The target was the anti-sigma factor antagonist of Desulfocurvibacter africanus.

Target sequence: MDMEDRKENGRLVIRVSGRLDSATAPRFEERLMAAISGGEKRIAVNFESLEYISSAGLRVLLKAARELKTAGGGLALCCMRDYIREVFDLSGFVSIIPVVATEGEALNKIG

Starting antibody Fv, numbered sequentially along each chain: VH: EVQLQESGPSLVKPSQTLSLTCSVTGDSSPYDIWSWIRKFPGNKLEYMGYIFYDGFTNYHPSLKSRISITRDTSKNQYYLQLNSVTTEDTATYYCASLIKGVWGAGTTVTVSS VL: DIVLTQSPATLSVTPGDSVSLSCRASQSVNNYLHWYQQKSHESPRLLIKYASTRESGIPSRFSGSGSGTDFTLSINSVETEDFGMYFCQQIYSLPNTFGGGTKLEIK

Here is the predicted structure of the unmutated complex.
């Protein structure tokens, strides 16, 4: 699992590639929590190159979304491949974390 | 082709535990979400909960105090336990693959004295 | 919980008729709505996912439309094999919920 990040007009964009599973989710959680404790309130996660997500990965996203909402910000996800999107949708989190098609849409969603 | 089959008792007494098994045969992805759904007399469907392919569970809030969904991946089986049943739990119970949209044939369980 | 209201409860038609079945949600579910068919003594069968995407192997006479709160399943030229129950399901919010069903029956 690899992560690349950048800032876009005060908003953090993280691109995640490879697998989000029980072995890699802790590194992703550490990155998100460090960003939030460091003051980031608006985060977009680009999943264009994500190949796999487990419940561990989903729970990290849910935790980050809750933390960002409490901080007055938000989390949005984008660019999911169809089967990743289907797993995420059927897990029941689409009403909690916005999922959109493009990075631009995700940036609009988080403000 | 994946197939699901529910099995278990057809009659359970009030206050007892209802235990059902979902047996999965055919080609199955290790990457699925397995659910239990029930249909009451009068055709009302209720989604009961799911087990994720890594073992994580999520339950309907009204059932969470008495439901358990578990699995035995070596047997390719998924289990429903529903504690402290009443006559209102009389229903046809289905297991389903959420990803494939495939349901079992259902098993009818009557709760009565 | 999001309530799904299906109408009509029963629809009596002659084979060859075209029909529309309605599903209305108590709040927006965007396009996170599926349609199922259940014939007597059979398992439910997924027909349409995400409001409008026909599942593989489903005849083209079935189509879905709508978003938000109002959804329609259309069957062009009903065939005798189409009679049975039709349910909508929302997967937008937990707990996922189902409509009460529409029975499609021969006139």
């Amino acid at each position: 699992m690899d992560m690349e990040d950048r800032k876009e007009n005060g908003r953090l964009v993280i691109r995640v590639s490879g697998r989000l599973d029980s072995a890699t989710a802790p590194r992703f959680e550490e990155r998100l929590m460090a960003a939030i404790s460091g003051g980031e309130k608006r985060i977009a996660v680009n999943f264009e190159s994500l190949e796999y997500i487990s419940s561990a990965g989903l729970r990290v996203l849910l935790k980050a979304a809750r933390e960002l909402k409490t901080a007055g910000g938000g989390l949005a996800l984008c660019c999911m491949r169809d089967y990743i999107r289907e797993v995420f949708d059927l897990s029941g989190f689409v009403s909690i974390i916005p999922v959109v098609a493009t990075e631009g849409e995700a940036l609009n969603k988080i403000g | 082709e994946v197939q699901l089959q529910e099995s278990g008792p057809s009659l359970v007494k009030p206050s007892q535990t209802l235990s059902l098994t979902c047996s999965v045969t055919g080609d199955s992805s290790p990457y699925d979400i397995w659910s239990w759904i029930r249909k009451f007399p009068g055709n009302k469907l209720e989604y009961m909960g799911y087990i994720f392919y890594d073992g994580f569970t999520n339950y309907h809030p009204s059932l969470k105090s008495r439901i358990s969904i578990t699995r035995d991946t070596s047997k390719n089986q998924y289990y429903l336990q529903l504690n402290s049943v009443t006559t209102e739990d009389t229903a046809t119970y289905y297991c389903a693959s959420l990803i494939k949209g495939v349901w079992g044939a259902g098993t009818t369980v009557t709760v009565s004295s | 919980d999001i309530v799904l209201t299906q109408s009509p409860a029963t629809l009596s038609v002659t084979p060859g008729d075209s029909v529309s079945l309605s599903c209305r949600a108590s709040q927006s579910v965007n396009n996170y709505l599926h349609w199922y068919q259940q014939k007597s003594h059979e398992s439910p069968r997924l027909l349409i996912k995400y409001a409008s995407t026909r599942e593989s192997g489903i005849p083209s006479r079935f189509s879905g439309s709508g978003s938000g709160t109002d959804f329609t399943l259309s069957i062009n030229s009903v065939e005798t094999e189409d009679f049975g129950m039709y349910f909508c399901q929302q997967i937008y919010s937990l707990p996922n919920t189902f409509g009460g069903g529409t029975k499609l029956e021969i006139k």

Every structure and effect described here was computed, not measured.

The first mutant combined light-chain Y50->E and L94->M. Y50 had hydrogen-bonded to target D89, and L94 had rested on target G92. Predicted binding was far weaker, and no reliable pose emerged. Glutamate may have repelled D89, though the methionine could also have contributed.

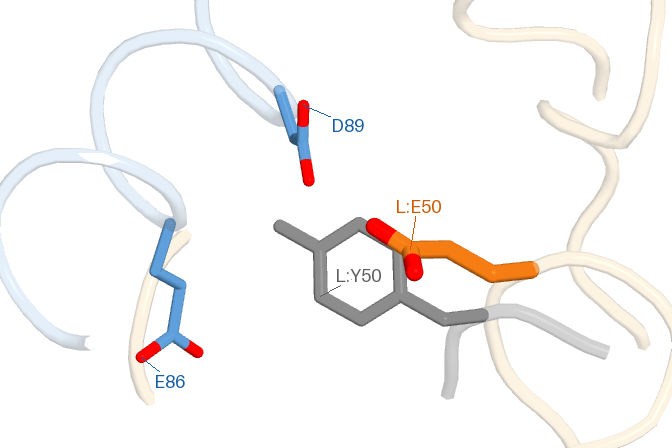
Light-chain Y50->E near target E86 and D89, with the old side chain gray, the new one orange and target residues blue. These views use one predicted model apiece and draw its polar contacts as dashes; the text follows the consensus of the predictions, so the two can differ.

Heavy-chain F56->Y was paired with light-chain S93->G. F56 had lain against target S55 and R59, while S93 had grazed target S95. The mutant was about level with the parent by the score and was not kept. Tyrosine retained both contacts and glycine stayed peripheral, suggesting that neither added much.

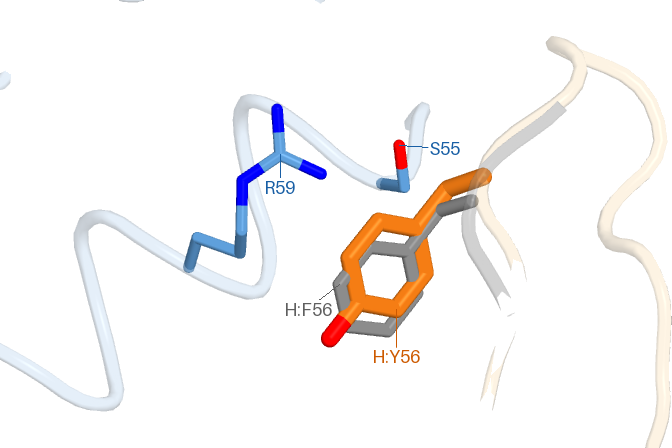
Heavy-chain F56->Y beside target S55 and R59.

Heavy-chain L98->F and I99->N changed two neighbors of target L90; I99 had also touched target E86 and V87. The pair was expected to reduce affinity. Both new residues touched only L90, and contacts elsewhere with target S91 and G92 disappeared, so looser packing was a plausible cause.

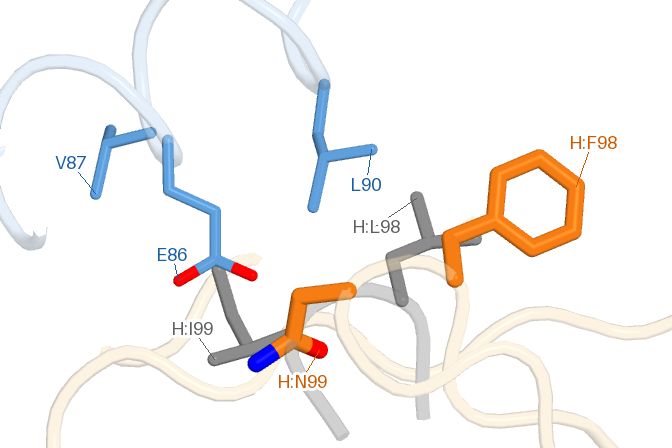
Heavy-chain L98->F and I99->N with target E86, V87 and L90.

Next came heavy-chain Y53->L and D54->N. Y53 had contacted target Y52 and V87 and hydrogen-bonded to the target I53 backbone; D54 had bonded to both backbone and side chain of target S55. This mutant was far inferior by the score. Its pose was uncertain, leaving disruption of those bonds a conjecture.

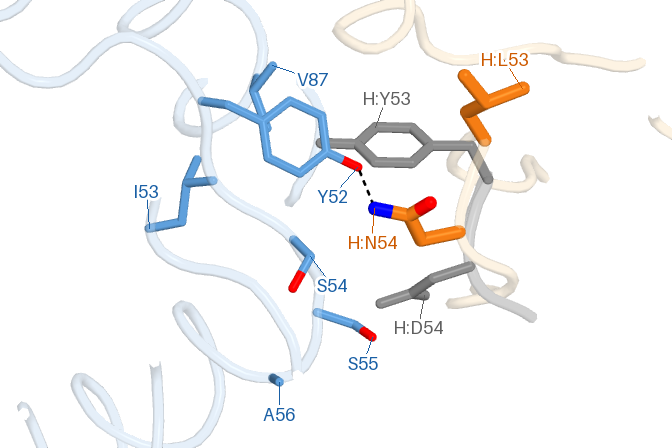
Heavy-chain Y53->L and D54->N with target Y52, I53, S55 and V87.

Heavy-chain F52->Y accompanied light-chain Y32->E. F52 had nestled among target S54, S55, L58 and V87; Y32 had hydrogen-bonded to target R85 and touched target D89 and V94. Predicted binding weakened sharply, with no dependable pose. A buried hydroxyl or an acid near D89 could have been responsible.

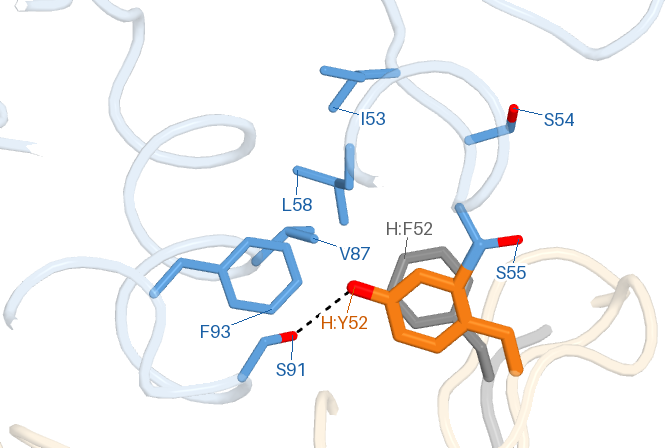
Heavy-chain F52->Y among target S54, S55, L58 and V87.

Heavy-chain L98->N and I99->L revisited the CDR-H3 pair covering target E86, V87 and L90. Predicted binding was stronger, and this mutant became the parent. Both residues still met L90, and L99 kept E86 but not V87. These contacts did not explain the gain.

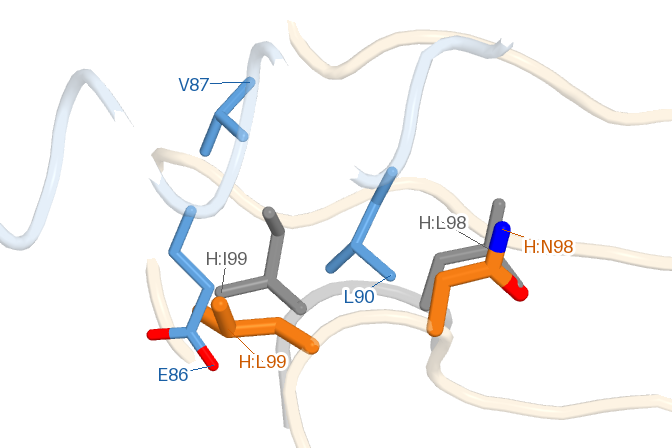
Heavy-chain L98->N and I99->L with target E86, V87 and L90.

Heavy-chain Y31->Q and F56->L replaced rings lying against target Y52 and Y83, and target S55 and R59, respectively. By the score, the result was inferior. Q31 added hydrogen bonds to Y83, but L56 lost R59; the new bonds perhaps failed to repay the lost aromatic surface.

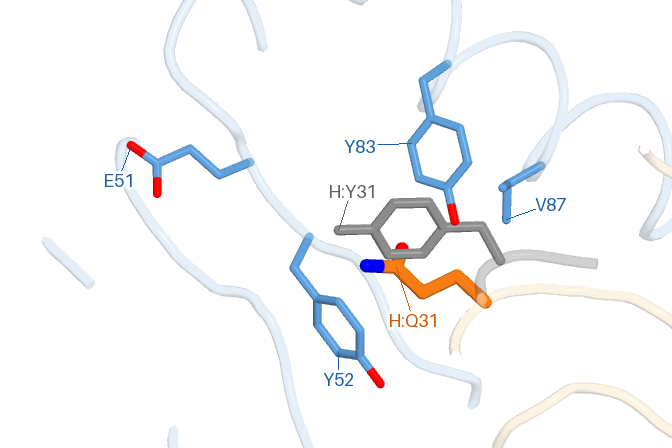
Heavy-chain Y31->Q near target Y52 and Y83.

Heavy-chain D54->V was tried with light-chain L94->I. D54 had touched target S54 and hydrogen-bonded to target S55, while L94 had met target G92. The substitutions were expected to reduce affinity greatly. No trustworthy pose resulted, but valine cannot make aspartate's side-chain hydrogen bonds, a possible contributor.

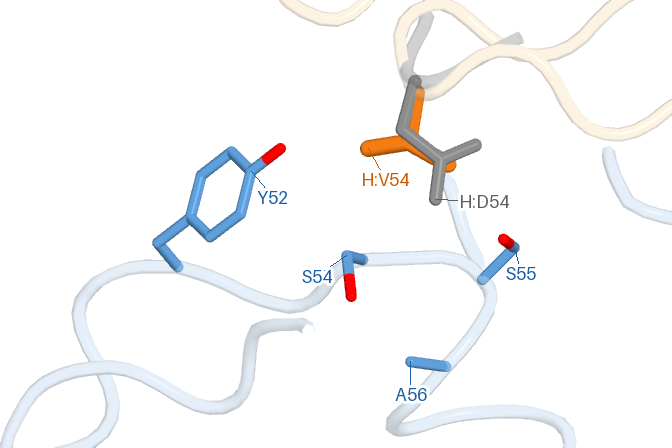
Heavy-chain D54->V, laid onto the parent's pose, near target S54, S55 and A56.

Light-chain I91->F and N96->K altered CDR-L3, where I91 had only brushed target D89, L90 and G92, and N96 had lacked a steady partner. The mutant was superior by the score and became the parent. F91 pressed against D89 and L90, and K96 hydrogen-bonded to the L90 backbone, although heavy-chain L99 lost that residue. The longer side chains probably bridged a gap; their separate shares were unknown.

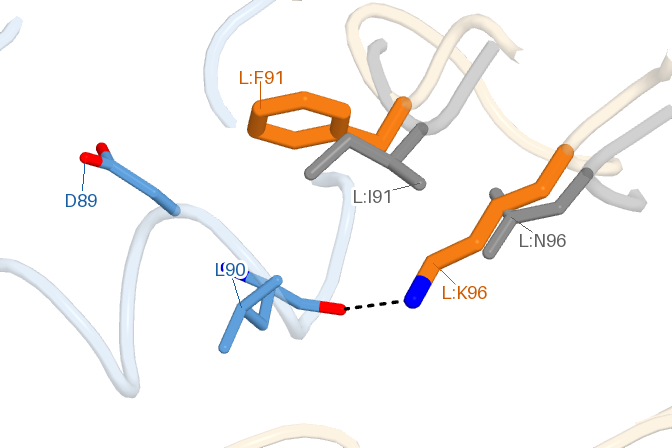
Light-chain I91->F and N96->K with target D89 and L90.

Heavy-chain Y53->I and light-chain Y50->F changed tyrosines hydrogen-bonded to the target I53 backbone and target D89, respectively. Weaker binding was predicted. The isoleucine made no steady contact, giving up target Y52 and V87 too, and the phenylalanine touched D89 without bonding. Either loss could have mattered.

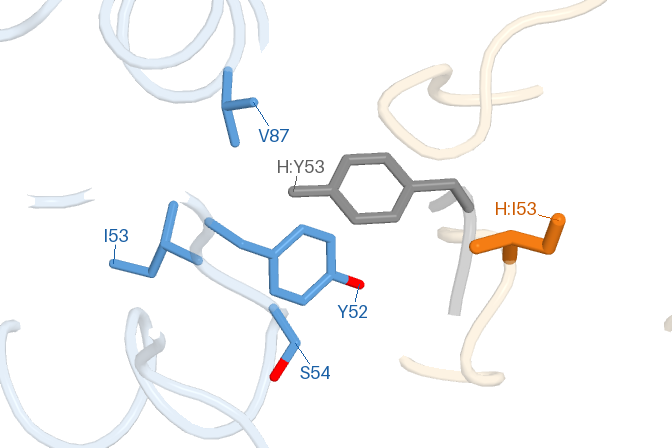
Heavy-chain Y53->I near target Y52, I53 and V87.

Light-chain Y92->W was made alone. Y92 had lain along target V94 and S95, hydrogen-bonding to S95 through its own backbone. The substitution was expected to reduce affinity. Tryptophan kept the packing but lost the backbone-to-backbone bond, perhaps because its bulk shifted the loop.

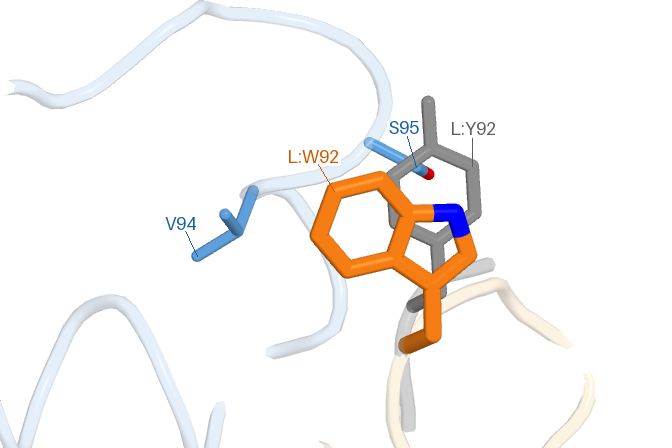
Light-chain Y92->W beside target V94 and S95.

Heavy-chain I33->E and F52->T followed. I33 had touched target L90, and F52 target S54, S55, L58 and V87. Predicted binding was much weaker. E33 hydrogen-bonded to target S91 but left L90, and T52 reached only S55. A polar bond apparently could not replace that hydrophobic packing.

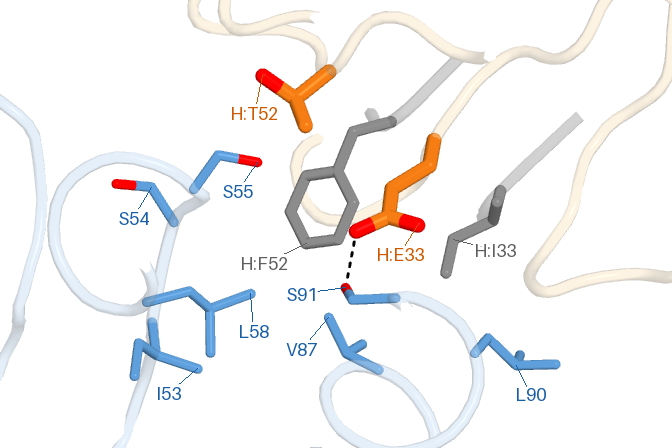
Heavy-chain I33->E and F52->T with target S55, L58, V87, L90 and S91.

Heavy-chain N98->E changed a residue resting on target L90. It was expected to enhance affinity and was carried forward. Glutamate likewise touched only L90, so the contacts offered no explanation, although this substitution alone made the difference.

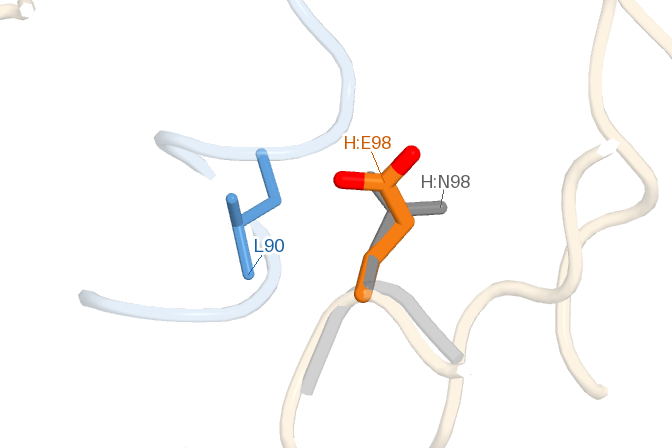
Heavy-chain N98->E beside target L90.

Heavy-chain I33->F was combined with light-chain Y92->R. I33 had contacted target L90 and S91, and Y92 target V94 and S95. The score placed this mutant below the parent. F33 kept both partners, whereas R92 lost its packing and the backbone-to-backbone bond with S95, making arginine the likelier cause.

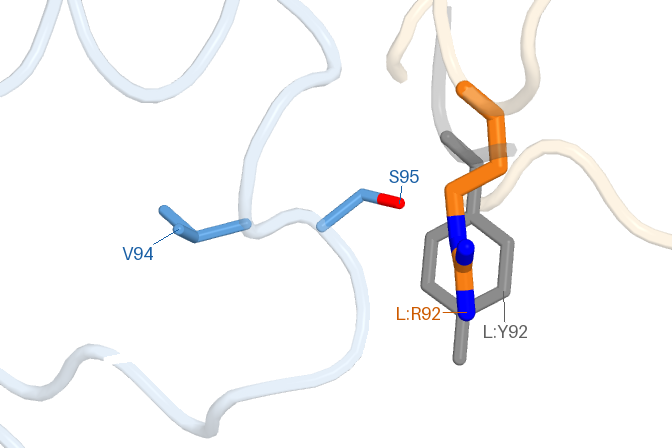
Light-chain Y92->R beside target V94 and S95.

Heavy-chain Y50->E and F56->I came together. Y50 had leaned on target S91 and hydrogen-bonded to its backbone, while F56 had touched target S55. The mutant proved far inferior by the score. I56 kept S55, but E50 scarcely reached S91, suggesting that glutamate was too short to stand in for tyrosine.

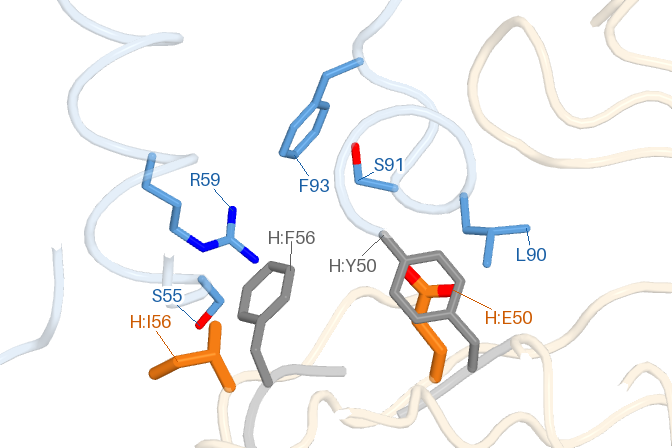
Heavy-chain Y50->E and F56->I with target S55, R59 and S91.

The best design carried heavy-chain L98->E (by way of N) and I99->L, with light-chain I91->F and N96->K. Its interface was confidently modelled, and its predicted binding was far stronger than that of the starting Fv.

Final sequence: VH: EVQLQESGPSLVKPSQTLSLTCSVTGDSSPYDIWSWIRKFPGNKLEYMGYIFYDGFTNYHPSLKSRISITRDTSKNQYYLQLNSVTTEDTATYYCASELKGVWGAGTTVTVSS VL: DIVLTQSPATLSVTPGDSVSLSCRASQSVNNYLHWYQQKSHESPRLLIKYASTRESGIPSRFSGSGSGTDFTLSINSVETEDFGMYFCQQFYSLPKTFGGGTKLEIK

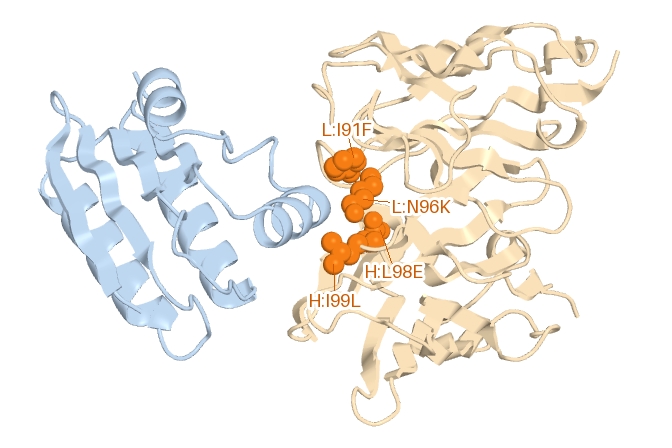
The whole final complex, with the target pale blue, the binder pale orange and side chains differing from the start as orange spheres.

Overall, the predictions favored surrounding target L90. Aromatic light-chain F91 and the long hydrogen-bond donor K96 helped as a pair, alongside hydrophobic heavy-chain I33. Glutamate was preferred to asparagine at heavy-chain 98, with aliphatic heavy-chain L99 lying against target E86.

Across target Y52 to L58 and V87, they favored keeping aromatic heavy-chain F52 and Y53, with heavy-chain D54 accepting hydrogen bonds from target S55. Hydrogen-bonding tyrosines suited heavy-chain 50 and light-chain 32 and 50, facing target S91, R85 and D89, respectively. At light-chain 92, tyrosine preserved a backbone pairing with target S95 that tryptophan and arginine did not. Heavy-chain 56 appeared to accept either phenylalanine or tyrosine.

The predictions disfavored mutants that replaced interface tyrosines with acids, traded contacting rings for smaller side chains, or removed heavy-chain D54, although those warnings all came from paired substitutions.